# A helical minibinder against aspartate 1-decarboxylase 1

The starting design is an 80-residue, three-helix minibinder that lays its first helix, and the loop between its second and third helices, against aspartate 1-decarboxylase 1.

Target sequence: MLRTVLLSKIHRATVTGACLEYMGSISLDAQLLAAAHILAFEQVHVVNLNNGARLITYAIEATAGSGAVVLNGAAARLAAPGDRVIVLAYGQGTTEELENHQPRVVHVDTGNRIVACV

Starting binder sequence: SRAELRAAARRAHRNYERLLDEFYSKIENKTASRADLRRLLAAVQEALIEMRKLLPDSDIMSDESLEASFEVYEDRLESQ

Predicted starting complex, target first:
Amino acid sequence: MLRTVLLSKIHRATVTGACLEYMGSISLDAQLLAAAHILAFEQVHVVNLNNGARLITYAIEATAGSGAVVLNGAAARLAAPGDRVIVLAYGQGTTEELENHQPRVVHVDTGNRIVACV
Amino acid sequence: SRAELRAAARRAHRNYERLLDEFYSKIENKTASRADLRRLLAAVQEALIEMRKLLPDSDIMSDESLEASFEVYEDRLESQ
């Protein structure tokens, strides 16, 4: 039996941009993706703490060290620069594979710099 | 391999971004004919279709998502 579990999240990142014209995605600083073990083009959920919106999209890489968190396409309608978001990655595994699983949580400051990874 | 597919997807995504940026730049700067913009828009649309083929397990690149993007680009061209 496969279970769907939280693999990782980027906790309370600050949105730095919204671009309606690009196809729906979220652009994330490559350092955040690496720390969260999120692959380019992987499905992510984004929860906006300011307005309560939740959306599903895919992650693309932005320049490492930029602090970029940009919502593109229709997702841009659900966020504004300055909003706080949680980016969540889910995965599937058998109960045996997940026995000692702990989700990875990346904590960031207001500039989206990594301050802790637990 | 999966690594090869992701590398191809990155290349396809960069190509899409380049074409889309060119499309909007030429519209904004008024440096292309309507016929040239239509050819460029067709290239943008083909790049998106190619990217979806490389990511077959992603429901987030649904037909509805692609059509929504195409409508945005078409509306921008028609407003010229």

Binder helix 1 runs from target Leu39 and Phe41 to a target loop bearing Glu21, Tyr22 and Met23, which helices 2 and 3 also reach. The binder's loop lies across the target strands at Gln43, Thr57 and Tyr58. Every structure and outcome here is a computational prediction, not a measurement. Each variant is compared with the baseline, the best design up to that point.

## Helix 1 and the binder loop

Arginine 10 to lysine, with isoleucine 27 to leucine, ranks about the same as the starting design, which remains the baseline. Lysine preserves the positive charge and the salt bridge to target Glu61, while trading contact with target Phe41 for Ala40. Binder position 27 makes no consistent contact in either form.

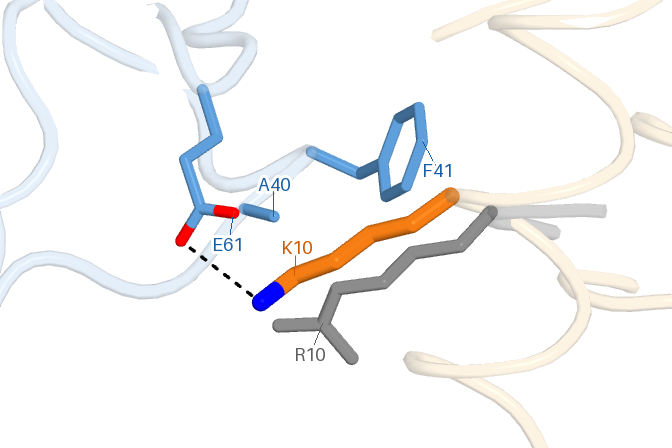
Arginine 10 to lysine, with the old side chain in gray, the new one in orange, and target Ala40, Phe41 and Glu61 in blue. Dashes in these pictures mark polar contacts in a single prediction; only those that persist from model to model count as bonds in the text.

Changing leucine 20 to phenylalanine and methionine 61 to phenylalanine is expected to make little difference, so the baseline stays. Binder Phe20 reaches target Glu21 as well as Tyr22, and Phe61 meets target Met23 and Tyr58 just as methionine does. Target Tyr22 switches its hydrogen bond from binder Asp21 to His13.

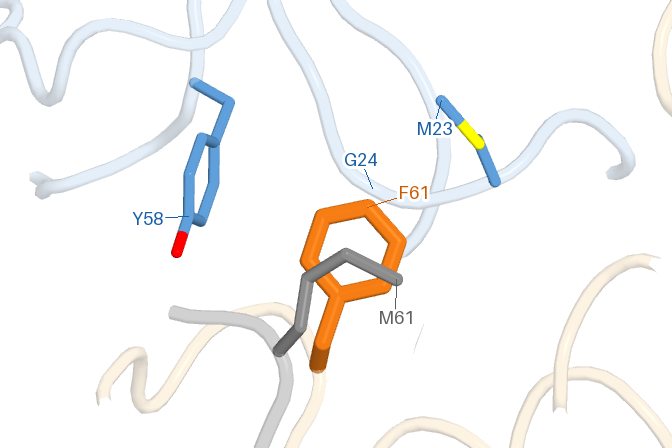
Methionine 61 to phenylalanine, beside target Met23, Gly24 and Tyr58.

Leucine 20 to phenylalanine, now paired with isoleucine 60 to aspartate, ranks far higher. Binder Ile60 rests against target Gln43, Thr57 and Tyr58. In the variant the pose shifts, and Asp60 sits against target Gly24 and Thr57, hydrogen bonding to Thr57 and the backbone of Ser25. Binder Phe20 again spans target Glu21 and Tyr22, while binder Leu55 gains target Tyr58 and Pro56 gains target Gln43. A short carboxylate plausibly suits this polar site, although neither mutation is tested alone. Both enter the baseline.

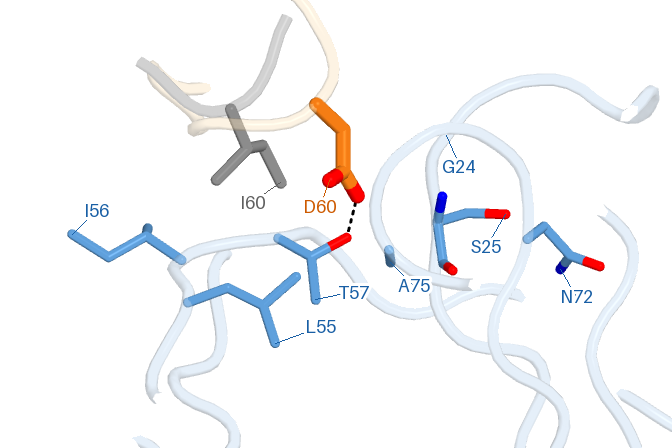
Isoleucine 60 to aspartate, with the old binder laid onto the new pose near target Gly24, Ser25 and Thr57.

The variant with tyrosine 24 to alanine and aspartate 60 to glutamine is expected to be a much weaker binder. Ala24 loses the tyrosine's contact with target Glu21. The longer, neutral Gln60 still touches target Gly24 and Thr57 but lacks the hydrogen bonds to Ser25 and Thr57, and neighboring loop contacts rearrange. Either loss could contribute.

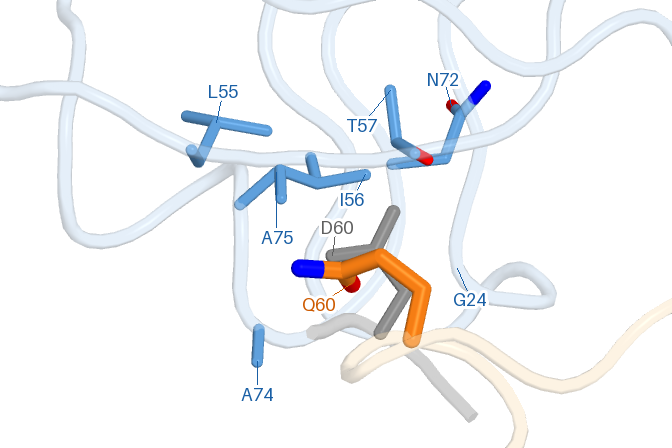
Aspartate 60 to glutamine, among target Gly24, Ile56, Thr57 and Asn72.

Serine 58 to valine plus aspartate 60 to glutamate ranks far lower. In the baseline, both binder residues touch target Thr57. The variant cannot be placed reliably on the target, so it is only an inference that a branched valine or a longer acid fits poorly here.

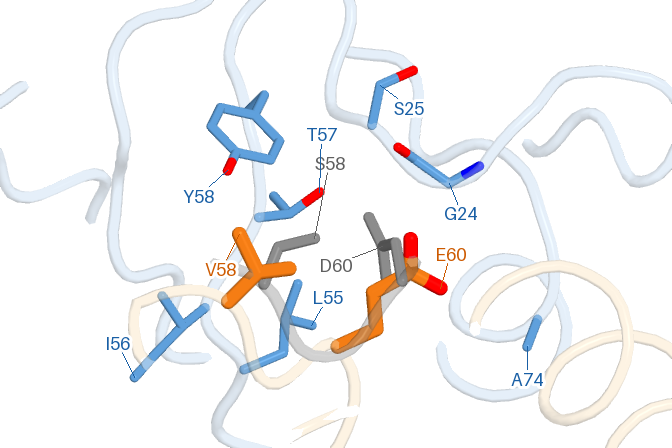
Serine 58 to valine and aspartate 60 to glutamate, near target Gly24, Ser25 and Thr57.

## Aromatic residues facing target Glu21, Tyr22 and Met23

Together, tyrosine 16 to glutamate and phenylalanine 20 to tyrosine are expected to hurt greatly. Baseline Tyr16 covers target Tyr22 and Met23 and hydrogen bonds to the Met23 backbone, with binder Phe20 alongside. No dependable pose emerges, though exchanging a ring for a charge and adding a hydroxyl nearby could disturb that packing.

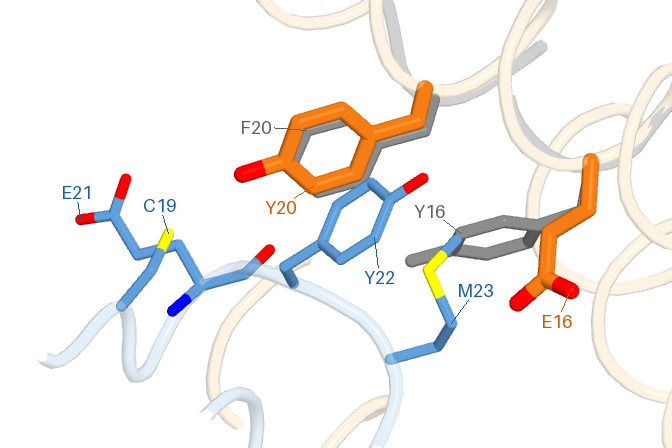
Tyrosine 16 to glutamate and phenylalanine 20 to tyrosine, facing target Glu21, Tyr22 and Met23.

With tyrosine 16 to valine and tyrosine 24 to arginine, the design ranks much worse. Val16 still touches target Met23 but gives up the backbone hydrogen bond and the contact with Tyr22. Binder Arg24 replaces packing against target Glu21 with a hydrogen bond to its backbone. Binder Phe20 also loses target Glu21, and Leu48 loses target Met23, suggesting a looser fit around this loop.

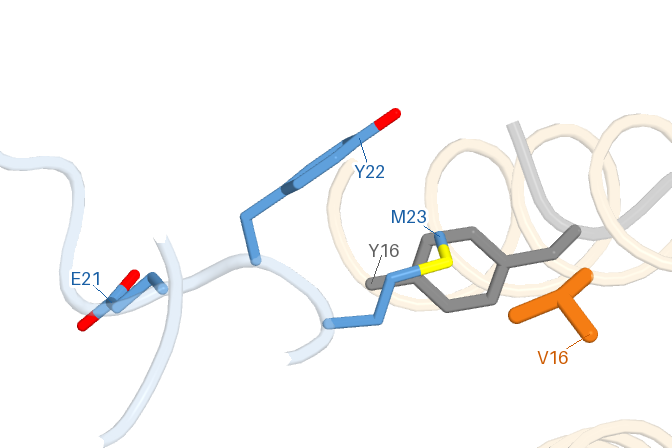
Tyrosine 16 to valine, beside target Glu21, Tyr22 and Met23.

## The target strands and the adjoining loop

Alanine 9 to valine, combined with aspartate 60 to asparagine, ranks lower. Val9 keeps alanine's contact with target Phe41. Asn60 retains the hydrogen bond to target Thr57 and exchanges the one to Ser25 for bonds to the backbone of target Ile56, Asn72 and Ala75. Elsewhere, binder Arg10 loses its salt bridge, and binder Leu55 and Pro56 lose target Phe41 and Gln43, respectively. Additional hydrogen bonds do not guarantee a better ranking.

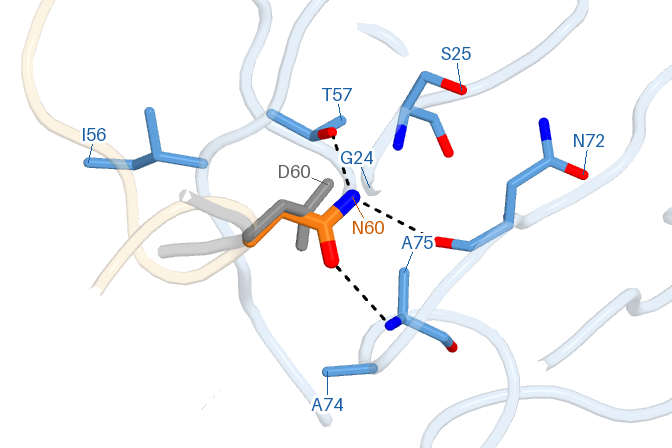
Aspartate 60 to asparagine, among target Ser25, Ile56, Thr57, Asn72 and Ala75.

Mutating tyrosine 16 to methionine and aspartate 60 to valine is expected to give a far weaker binder. Its position on the target is uncertain. Neither new side chain can reproduce the baseline's hydrogen bonds to target Met23, Ser25 and Thr57, which may account for the drop.

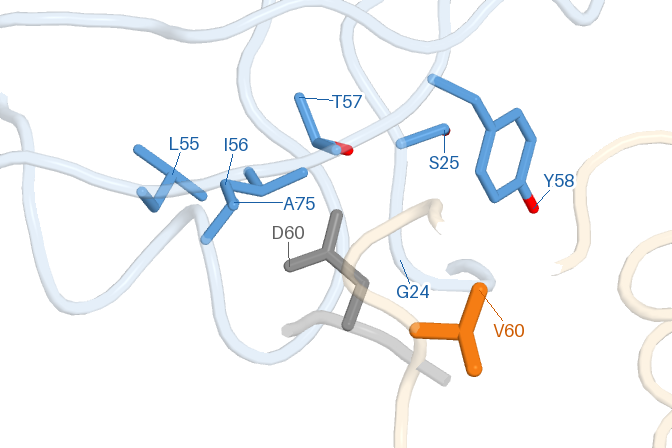
Aspartate 60 to valine, with the variant laid onto the earlier design's pose near target Gly24, Ser25 and Thr57.

Alanine 9 to leucine with aspartate 57 to leucine is expected to hurt. Binder position 9 still meets target Phe41, and position 57 still hydrogen bonds through its backbone to target Gln43. These unchanged contacts do not explain the result.

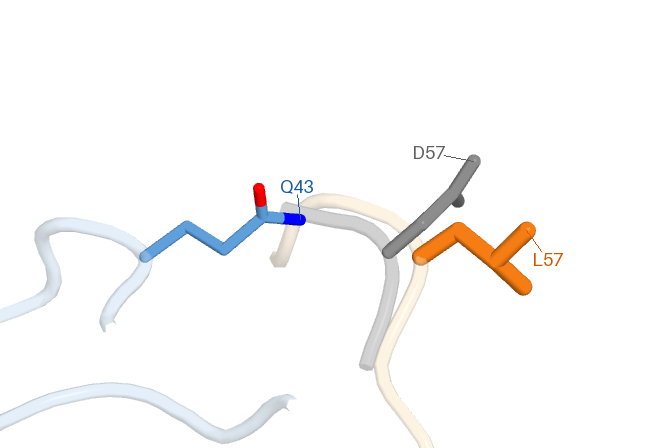
Aspartate 57 to leucine, next to target Gln43.

The variant with arginine 10 to alanine and serine 69 to leucine is expected to be a much stronger binder. Ala10 keeps contact with target Phe41 but loses the salt bridge to Glu61. On helix 3, where Ser69 has no lasting contact, Leu69 settles against target Glu21 and Tyr22. Binder Asp60 also gains target Ala74 and Ala75, and binder Met61 regains target Met23. The added packing may outweigh the lost charge pair, but the mutations' separate effects are unknown. Both are carried into the baseline.

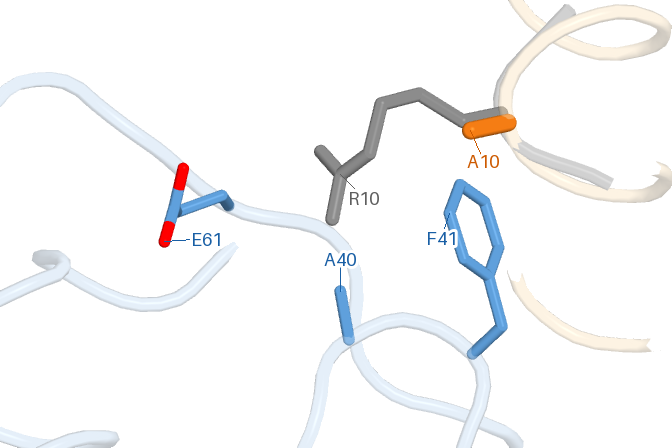
Arginine 10 to alanine, beside target Ala40, Phe41 and Glu61.

## The binder loop along the strand edge

Binder leucine 55 to phenylalanine, together with aspartate 59 to isoleucine, ranks far worse. In the baseline, binder Leu55 lies against target Phe41 and Tyr58. Asp59 touches target Leu55 and Ile56, bonding to the Ile56 backbone through both its backbone and its side chain. The variant has no trustworthy pose; crowding by the ring and loss of the side-chain bond are both possible causes.

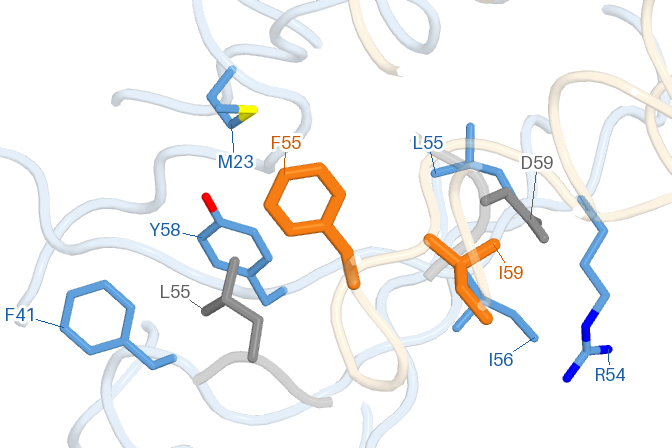
Binder leucine 55 to phenylalanine and aspartate 59 to isoleucine, near target Phe41, Ile56 and Tyr58.

Leucine 48 to serine plus aspartate 59 to tryptophan is expected to yield a weaker binder. Ser48 only grazes target Met23, which leucine contacts steadily. Trp59 keeps the backbone pairing with target Ile56 and reaches target Ala74 and Leu78, but loses aspartate's side-chain hydrogen bond. The new contacts apparently do not make up for the losses.

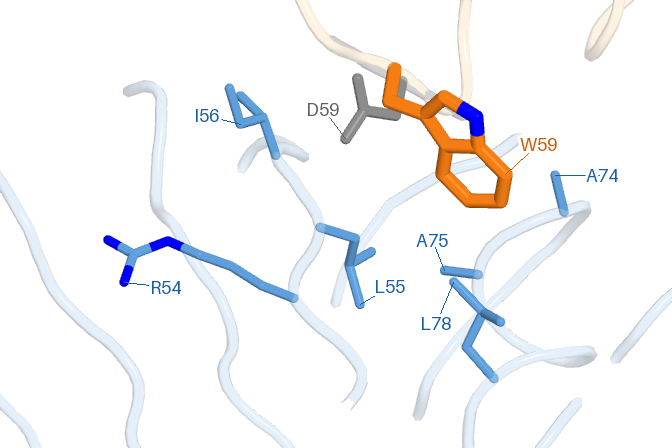
Aspartate 59 to tryptophan, among target Leu55, Ile56, Ala74 and Leu78.

## Across the helices and the binder loop

Tyrosine 16 to phenylalanine with serine 65 to glutamate ranks much lower. Phenylalanine lacks the hydroxyl that bonds to the target Met23 backbone, while glutamate adds bulk and charge where Ser65 just brushes target Ala74. Either could be responsible, and the modelled complex is too uncertain to say which.

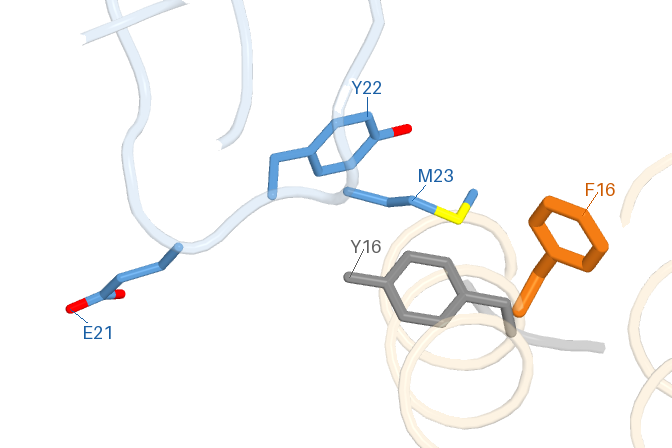
Tyrosine 16 to phenylalanine, facing target Glu21, Tyr22 and Met23.

Changing arginine 6 to tyrosine and serine 58 to alanine is expected to hurt severely. Baseline Arg6 leans on target Leu39, and Ser58 on target Thr57. The variant finds no convincing placement, and those contacts alone do not explain so large a drop.

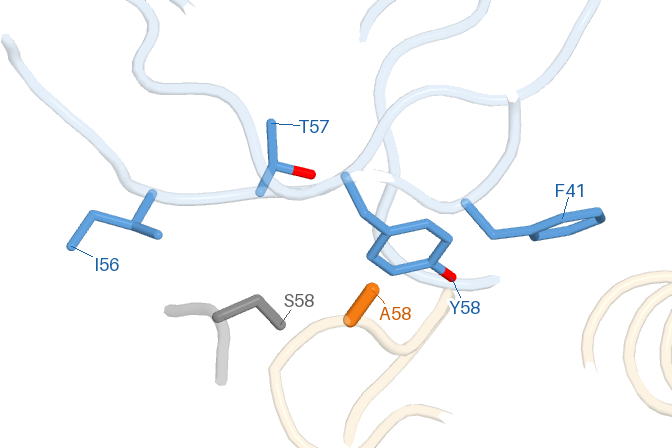
Serine 58 to alanine, with the variant laid onto the earlier design's pose near target Ile56, Thr57 and Tyr58.

With alanine 9 to valine and proline 56 to tyrosine, the design ranks far lower. The original residues touch target Phe41 and Gln43, respectively, and the new contacts cannot be assigned reliably. Larger side chains may crowd this surface, or the binder loop may need proline's rigidity.

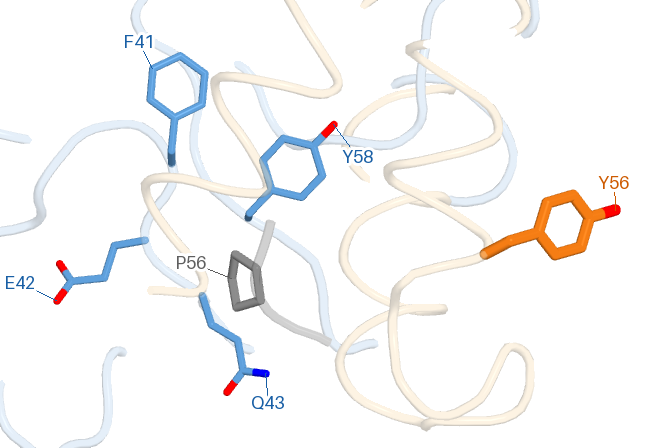
Proline 56 to tyrosine, with the variant laid onto the earlier design's pose near target Phe41, Gln43 and Tyr58.

Tyrosine 24 to phenylalanine and serine 65 to alanine leave the ranking essentially unchanged, and neither is kept. Phe24 preserves the packing against target Glu21, suggesting that this hydroxyl is dispensable, and Ala65, like serine, only skims target Ala74. Binder Tyr73 and Arg76 gain contacts with target Glu21, including a salt bridge from Arg76, without evident benefit.

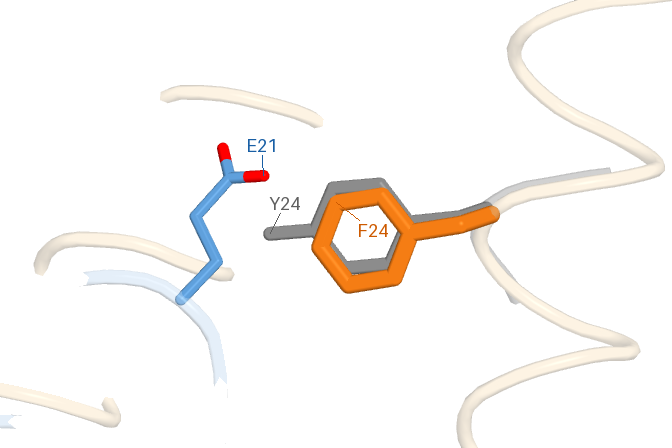
Tyrosine 24 to phenylalanine, next to target Glu21.

## The whole interface

The best design ranks far above the start. It carries leucine 20 to phenylalanine, isoleucine 60 to aspartate, arginine 10 to alanine and serine 69 to leucine, and its interface is predicted with confidence.

Final binder sequence: SRAELRAAAARAHRNYERLFDEFYSKIENKTASRADLRRLLAAVQEALIEMRKLLPDSDDMSDESLEALFEVYEDRLESQ

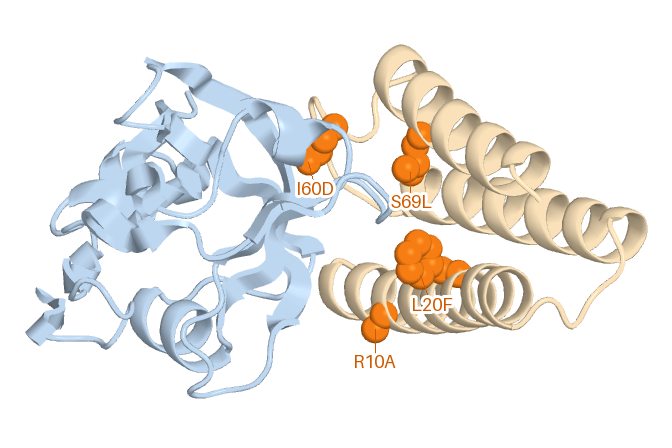
The final complex, with the target in pale blue, the binder in pale orange, and side chains that differ from the start as orange spheres.

The predictions favor aromatic and nonpolar cover over target Glu21, Tyr22 and Met23. On the binder, that means tyrosine at 16, with its hydrogen bond to the target backbone, phenylalanine at 20, an aromatic ring at 24, and leucines at 48 and 69. Around target Phe41, they favor binder Ala9, Ala10 and Leu55, and the salt bridge to target Glu61 appears unnecessary.

Along the target strands, they favor a binder loop with Pro56 and short polar residues: Ser58 against target Thr57, Asp59 bonded to target Ile56, and Asp60 bonded to target Ser25 and Thr57. Because the mutations come in pairs, each preference is an inference. With that caveat, the predictions argue against replacing binder Tyr16, enlarging Ala9, putting hydrophobic side chains at 58 or 59, and lengthening or neutralizing Asp60.